Mutational analysis of a minibinder designed against YcgJ

The target was the putative methyltransferase YcgJ from Eubacteriales. Its binding site comprised a patch of β-strands rich in phenylalanine and small hydroxyl side chains, bordered by loops carrying many charged residues.

Target sequence: MNNHKFDVKKLEKLNNPKRLESLNLDLLIKELNLPSNSTLVDIGTGTGFFAEAILRKIPDATCFGFDISKEMINWTTENRVPKLDSRFSVKLMTENEIPVEENFADLVFIIAVYHELDNPMLLLKEVKRILKPNGKLLICDWKEGAHHHFVKKEDILNHLTKSNFKNIKEIDASEPFLCLISSL

Starting binder, 66 residues: EELTPEEKQNERNYMSFLQAPAKFNVLAKRLVESGGGDMSVADYEEMISLAEEMVKQLKKLLKAAQ

Predicted structure:
């Protein structure tokens, strides 16, 4: 693993516990109403920070994290995965392809990553493929005005509608984050 | 270097294989830690279904290795 000084400061930011204070995970999990023994997918998992937080609140869940950065996957494999008692696995993905079968996940979540997507429509097509028929998609990202890396609500709603996601619901789970739950 | 369709499918197969053991382990740990006290009939039925899926996936991997 390459541990340059700059890389250490990025890891400290990504792992900052204050990131959880901006997101009411209890409310989101209640609204998701996931089945017992749910399979979760974390797109853009980074250091697995949010994946761990969610898994600790849903003790019966298992999660598969994906990221395009080999450096992030290597770090998370060595540092996060061992802490989660075989409930968390990570794998490298390409930008528009998730290396799992169709009908794999009860929940796909994309937290603080949607603003980075070059082609959200292609990723949403892949998300539809891997979601089970009653599966749900959670998108959380910075509201316009809350951060220089933000999303416009209108754009995400348009992407979801054009991708034929239904039951789109905004959950007031964060002051700085827009939080949207949708289903197939 | 771009993966072929077969190589992409093999990656999907390997990730699908990991799903069943992970879910089985969650239930097995609950069984052991609770002495069966936290286990329902549906939980045992799911463990059986997951074990059957693991056998199925292992047979696919074995066939691919031959």
């Amino acid at each position: 693993m390459n541990n340059h000084k700059f890389d250490v400061k990025k890891l400290e930011k990504l792992n900052n516990p204050k990131r959880l204070e901006s997101l009411n995970l209890d409310l989101l999990i209640k609204e998701l109403n996931l089945p017992s023994n749910s399979t979760l997918v974390d797109i853009g998992t980074g250091t697995g920070f949010f994946a761990e937080a969610i898994l600790r609140k849903i003790p019966d869940a298992t999660c598969f994290g994906f990221d395009i950065s080999k450096e992030m996957i290597n770090w998370t494999t060595e540092n996060r995965v061992p802490k989660l008692d075989s409930r968390f696995s990570v794998k490298l993905m390409t930008e528009n392809e998730i290396p799992v079968e169709e009908n794999f996940a009860d929940l796909v979540f994309i937290i603080a990553v949607y603003h980075e997507l070059d082609n959200p429509m292609l990723l949403l097509k892949e998300v539809k493929r891997i979601l089970k028929p009653n599966g749900k998609l959670l998108i959380c990202d910075w509201k316009e005005g809350a951060h220089h890396h933000f999303v416009k609500k209108e754009d995400i709603l348009n992407h979801l509608t054009k991708s034929n996601f239904k039951n789109i619901k905004e959950i007031d789970a964060s002051e700085p984050f827009l939080c949207l739950i949708s289903s197939l | 270097e771009e993966l072929t369709p077969e190589e992409k499918q093999n990656e999907r197969n390997y990730m699908s294989f990991l799903q069943a053991p992970a879910k089985f382990n969650v239930l097995a740990k609950r069984l052991v830690e609770s002495g069966g006290g936290d286990m329902s009939v549906a939980d045992y039925e799911e463990m059986i279904s997951l074990a059957e899926e693991m056998v199925k996936q292992l047979k696919k991997l074995l066939k691919a290795a031959q």

The binder's first helix lay across target Thr62, Phe64 and Phe66, reaching from the Glu97–Glu101 loop at one end of the site to Asp60 and Asp85 at the other. All structures and outcomes below were predicted computationally, and none was tested experimentally. Each variant was made from, and compared with, the current lead, initially the starting binder.

1. Q19R/L50V left predicted affinity about the same and was not carried forward. Binder Gln19 had packed against target Thr39, Phe64 and Phe104, hydrogen bonding to Thr39 and the Phe104 backbone. Arginine kept most of this but exchanged the Thr39 bond for one to the target's Asn103 backbone, suggesting that another long hydrogen-bond donor could serve here. Binder position 50 made no persistent target contact with either side chain.

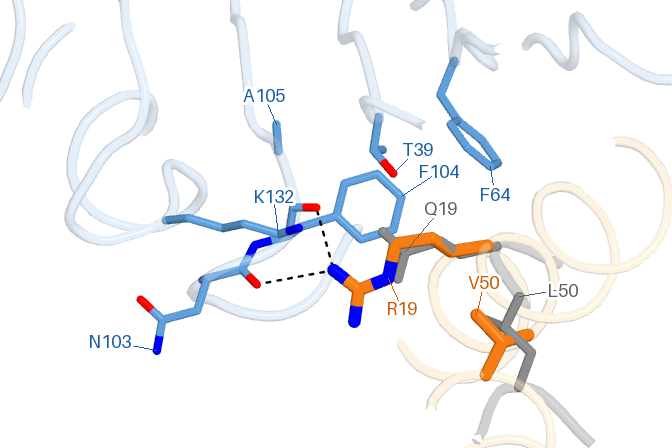
Q19R/L50V near target Thr39, Phe64, Asn103 and Phe104, with old side chains in gray, new ones in orange and target residues in blue. Each close-up shows one of several predicted models, with close polar atoms joined by dashes; the description keeps to bonds found in a majority of the models.

2. R12W/Q19I was predicted to diminish binding. Binder Arg12 had rested along target Pro99, Val100 and Glu101, while Gln19 supplied side-chain hydrogen bonds that isoleucine cannot form. The variant could not be placed reliably on the target, so loss of polar interactions was only a possible explanation.

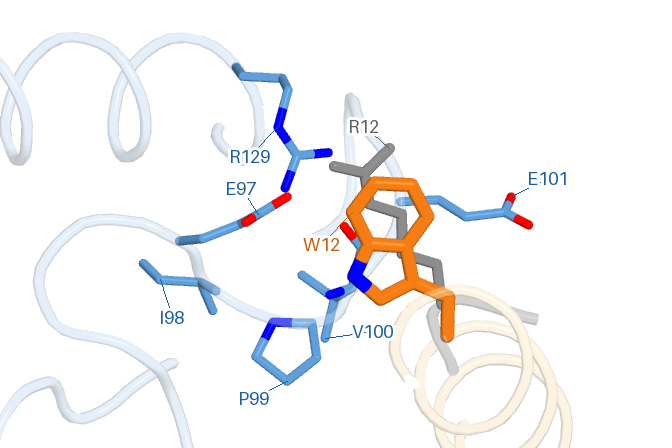
R12W beside target Pro99, Val100, Glu101 and Arg129.

3. With Q9F/V26S, computed binding went down. In the current lead, Gln9 hydrogen bonded to target Glu101, and Val26 lay against target Asp60 and Arg87. Phenylalanine cannot make that bond and serine offers less packing surface, but no dependable complex emerged to show which mattered.

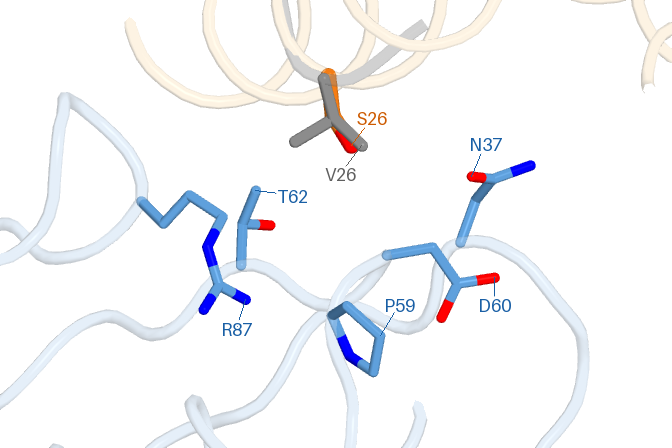
V26S with target Asp60, Thr62 and Arg87.

4. A22M/L50D was predicted to bind better and became the current lead. Binder Ala22 had reached only target Thr62, whereas methionine also touched Phe64, Arg87, Phe88 and Ser89. Binder Asp50 had no lasting target contact, and Lys23 lost its hold on target Asn37. The flexible, nonpolar methionine probably helped by covering more of the strand surface, although the mutations were not tested separately.

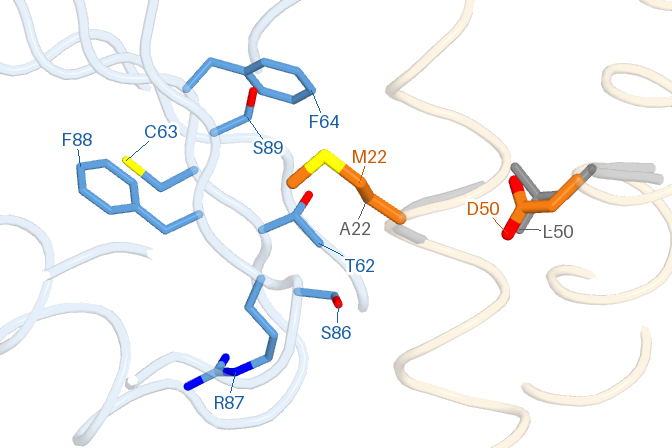
A22M/L50D with target Thr62, Phe64, Arg87, Phe88 and Ser89.

5. A51R/E53T improved the modelled interface, and both mutations joined the current lead. Neither position, on the binder's second helix, engaged the target consistently before or after. Elsewhere, binder Arg12 gained a salt bridge to target Glu126 and packing against Arg129, and binder Ser16 gained a hydrogen bond to the target's Glu101 backbone. The benefit appeared indirect, by a route the contacts did not reveal.

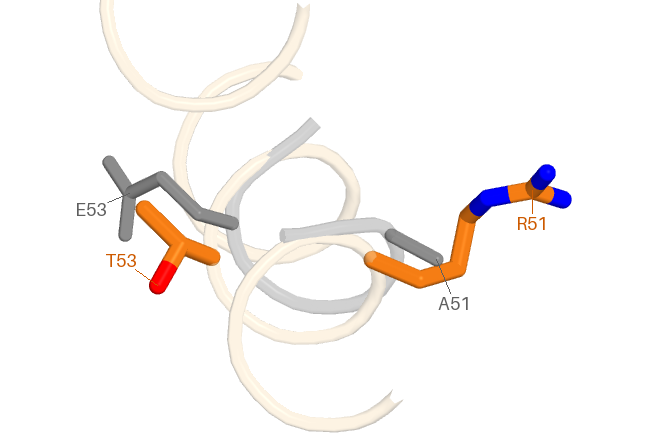
A51R/E53T, with no target residue near enough to draw.

6. Predicted affinity was much lower for M22N/K29R. Binder Asn22 still touched target Thr62 and formed hydrogen bonds to Ser89 and the Ser86 backbone, but gave up methionine's broader packing. Binder Arg29 preserved lysine's salt bridge to target Asp85 without its backbone hydrogen bond, and the bridge from binder Arg30 to target Asp60 disappeared. The new polar bonds seemed a poor exchange for nonpolar coverage.

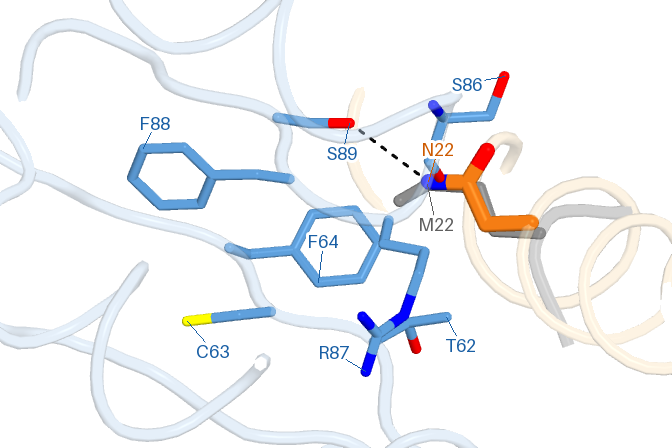
M22N among target Thr62, Phe64, Ser86 and Ser89.

7. E11M/Q19L was predicted to bind far worse. Binder Glu11 had lain against target Lys91 and Pro99, and methionine removed a charge complementary to that lysine. Leucine could not reproduce the hydrogen bonds from binder Gln19 to target Thr39 and Phe104. The variant's placement was uncertain, but the result fitted a preference for a donor at position 19, as did variants 1 and 2.

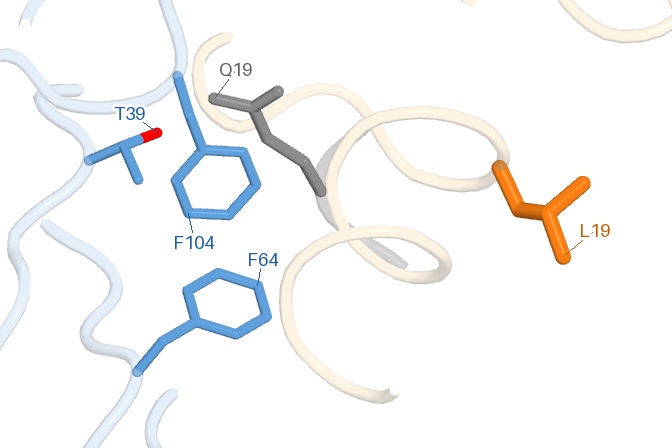
Q19L, superimposed on the earlier design's pose, with target Thr39, Phe64 and Phe104.

8. Computed binding went down sharply with Q9F/R30V. Binder Gln9 now only grazed target Glu101, whereas binder Arg30 formed a salt bridge with target Asp60 that valine could not replace. No reliable binding mode was found. Loss of the charge pair may have contributed, although Q9F was shared with variant 3 and could also have been responsible.

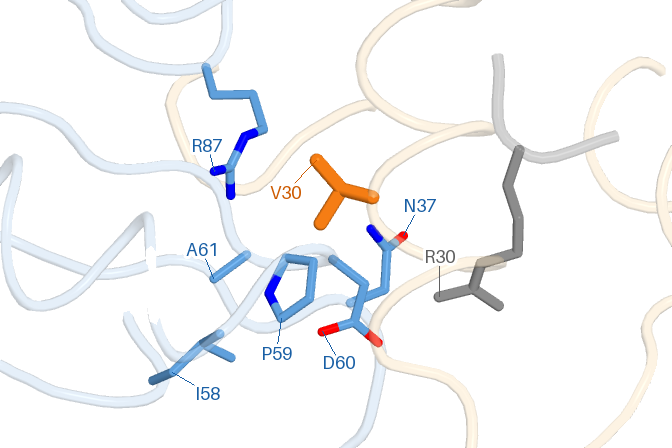
R30V, laid onto the earlier design's pose, near target Pro59, Asp60 and Arg87.

9. R12D/V26W was predicted to diminish binding greatly. Aspartate reversed the charge of binder Arg12, which had sat by target Glu101 and paired with Glu126. Tryptophan added considerable bulk where binder Val26 met target Asp60 and Arg87. Repulsion and crowding were both plausible, but the complex was too uncertain to confirm either.

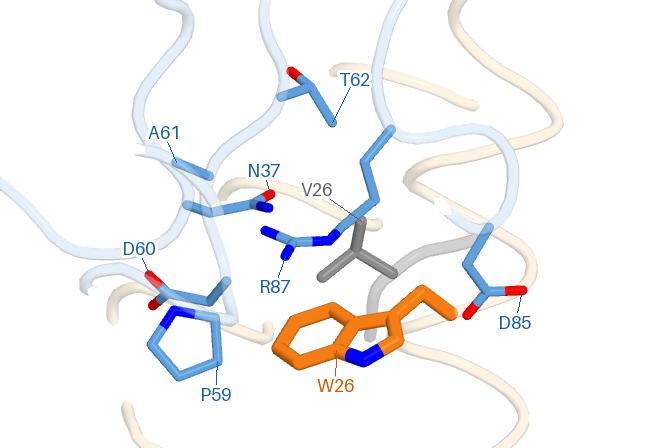
V26W, overlaid on the earlier design's pose, with target Asp60, Asp85 and Arg87.

10. The modelled interface deteriorated markedly with R12Y/N25A. Binder Tyr12 retained packing against target Pro99 and Val100 but lacked arginine's contacts with Glu101, Glu126 and Arg129. Binder Ser16 also disengaged from target Glu101 and Phe104. Binder Asn25 had only brushed target Asp85 and Ser86, and alanine lost that light contact, so the changes around position 12 seemed the likelier cause.

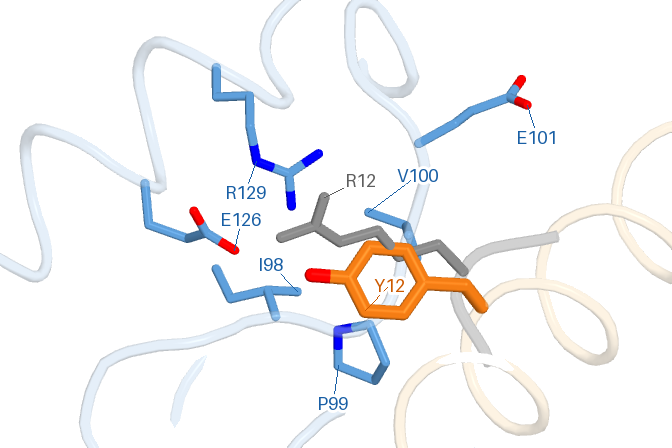
R12Y beside target Pro99, Val100, Glu101 and Glu126.

11. M22R/S40T had far lower predicted affinity. Arginine put a positive charge where binder Met22 had covered target Phe64 and adjoined Arg87, while Ser40, in a binder loop, had made no stable target contact. A charge was probably ill suited to that patch, though the variant gave no trustworthy arrangement to inspect.

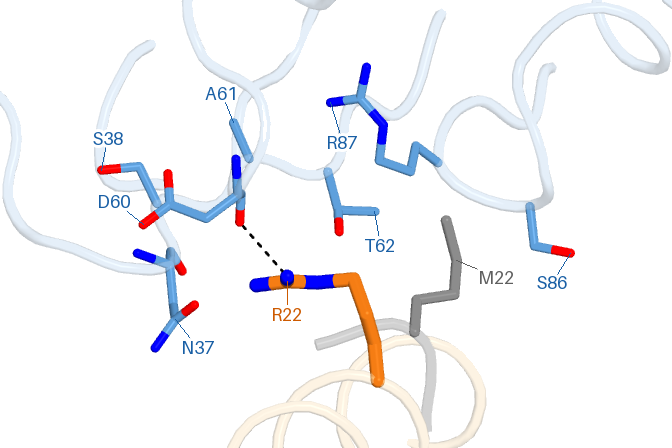
M22R with target Asp60, Thr62, Ser86 and Arg87.

12. R12K/N13H was predicted to bind much worse. Binder Lys12 stayed against target Pro99 and Val100 and near the like-charged Arg129, but no longer reached Glu101 or Glu126. Binder His13 hydrogen bonded to target Glu101, which Asn13 had scarcely touched, while binder Arg30 lost its bridge to target Asp60. Charge alone may have been insufficient at position 12 without arginine's longer reach and broad guanidinium group.

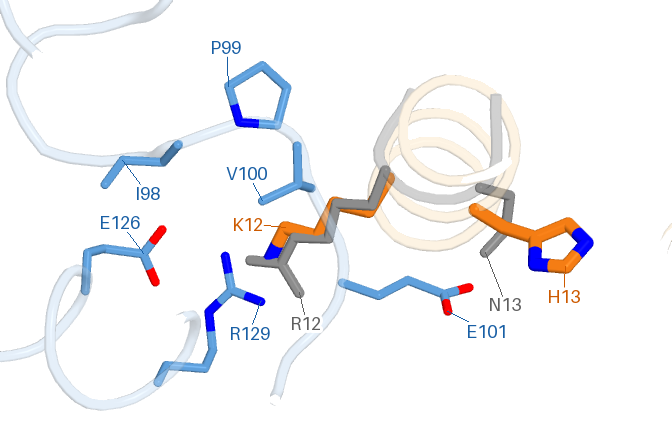
R12K/N13H near target Val100, Glu101, Glu126 and Arg129.

13. For N13D/M15G, computed binding went down steeply. Binder Met15 had nestled among target Phe64, Phe66, Lys91, Pro99 and Val100. Glycine removes such packing and tends to destabilize helices, and binder Asp13 introduced an acid near target Glu101. Either change could have explained why no well-defined complex was obtained.

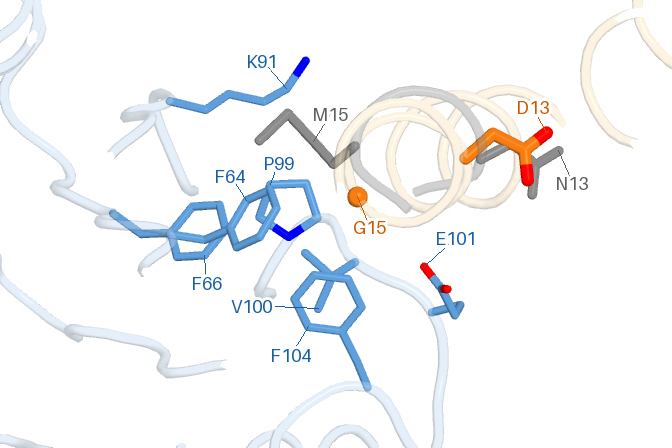
N13D/M15G with target Phe64, Phe66, Pro99 and Glu101.

14. Predicted affinity was lower with K23N/E46Q. Binder Lys23 had touched target Asn37 and lain near the like-charged Lys132; asparagine instead hydrogen bonded to target Thr39 and Thr62. Binder position 46 kept its contact with target Asn37, and binder Arg12 stopped packing against target Arg129. The local changes looked benign and did not readily explain the result.

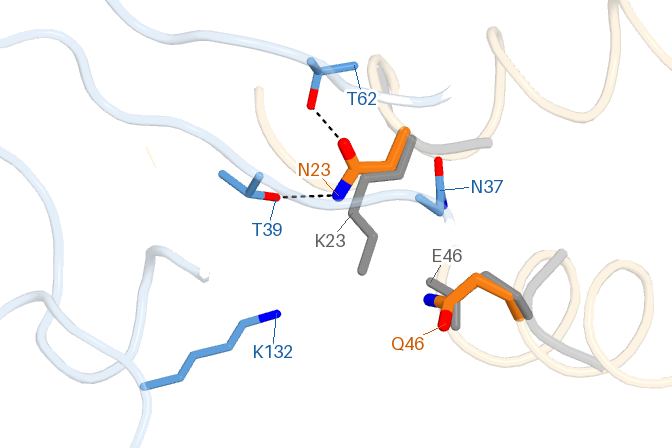
K23N/E46Q with target Asn37, Thr39, Thr62 and Lys132.

15. With M22A/S40T, the modelled interface deteriorated substantially. Binder Ala22 again touched only target Thr62, and binder Glu11 lost its packing against target Lys91. Position 40 of the binder remained outside the interface. Because Asp50 was still present, this reversion supported methionine as the source of the gain in variant 4, although an effect of S40T could not be excluded.

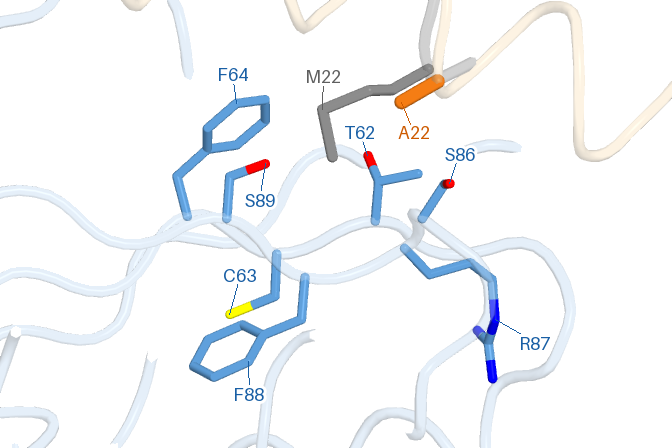
M22A facing target Thr62, Phe64, Arg87, Phe88 and Ser89.

16. L18F/K23I was predicted to diminish binding severely. Binder Leu18 had leaned on target Phe64, and binder Lys23 on target Asn37. An aromatic ring may have been too bulky at the first position, or isoleucine unsuited to the polar surroundings of the second. Without a credible bound structure, both ideas remained conjecture.

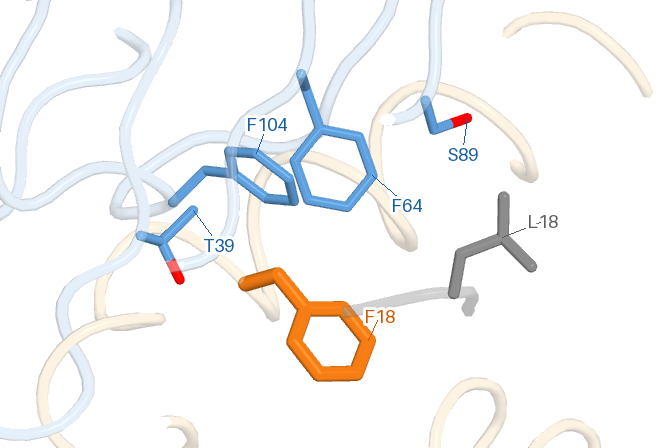
L18F, placed on the earlier design's pose, with target Phe64, Ser89 and Phe104.

17. R12N/M15D gave much lower predicted affinity. Asparagine lacked the length and charge with which binder Arg12 had reached target Glu126, and aspartate put a carboxylate where binder Met15 had met target Phe64 and Phe66. Burying that charge would probably be costly, although the variant's position on the target was unresolved.

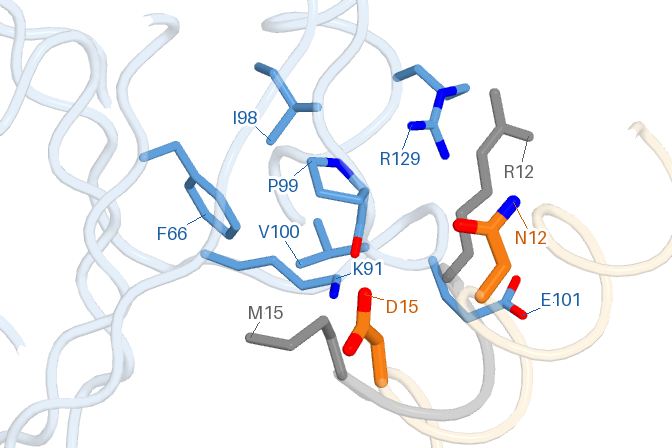
R12N/M15D, superimposed on the earlier design's pose, with target Phe66, Lys91, Pro99 and Glu101.

18. P21K/A28L was predicted to boost binding greatly and became the current lead. Neither binder position made a sustained target contact before or after. Binder Gln19 regained packing against target Phe64, while binder Arg12 lost its contacts with target Pro99 and Glu126 and its proximity to the like-charged Arg129. These shifts did not clearly account for so large a gain. Replacing a proline within the first helix may have regularized it, but the contribution of P21K was not separated from that of A28L.

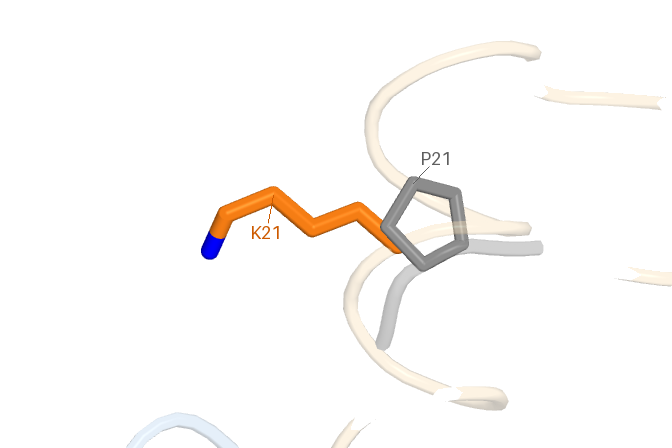
P21K, with no target residue close enough to be shown.

Variant 18 was the best design overall. It carried P21K/A22M/A28L/L50D/A51R/E53T, had a confidently modelled interface and was predicted to bind far better than the starting binder.

Final binder: EELTPEEKQNERNYMSFLQAKMKFNVLLKRLVESGGGDMSVADYEEMISDRETMVKQLKKLLKAAQ

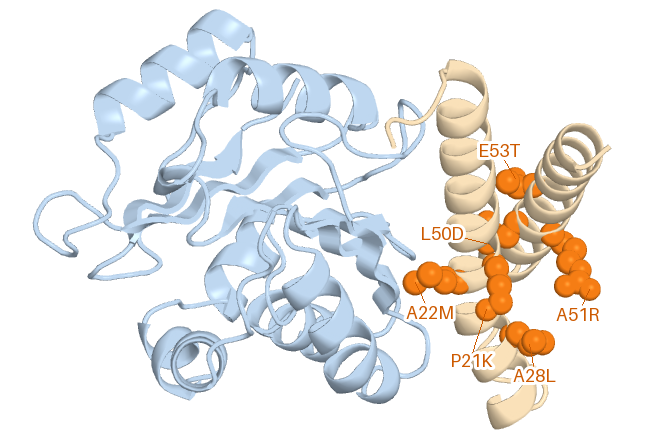
The whole final complex, with the target in pale blue, the binder in pale orange and side chains that differ from the start as orange spheres.

The predictions favored a helix presenting nonpolar side chains to the target's strands. Binder Met15, Leu18 and Met22 surrounded target Phe64, with the methionines extending to target Phe66 and Val100 on one side and Thr62 and Arg87–Ser89 on the other. Beside this core, they favored a long hydrogen-bond donor at binder position 19, glutamine or arginine, facing the target's Phe104 backbone, and arginine at binder position 12 against target Val100 and Glu101. At the edges, binder Lys8, Glu11 and Lys29 paired with target Glu97, Lys91 and Asp85, respectively, binder Gln9 hydrogen bonded to target Glu101, and the compact binder Val26 rested on target Asp60 and Arg87.

Because mutations came in pairs, preferences at single positions remained inferences. On the binder, the predictions argued against glycine or aspartate at 15; small, polar or charged residues at 22; aliphatic residues at 19; added bulk at 18 or 26; and replacement of Arg12, even by lysine. Variants replacing Gln9, Lys23 or Arg30 also fared poorly. The predictions further favored attention to positions without direct target contact, including a binding helix uninterrupted by proline.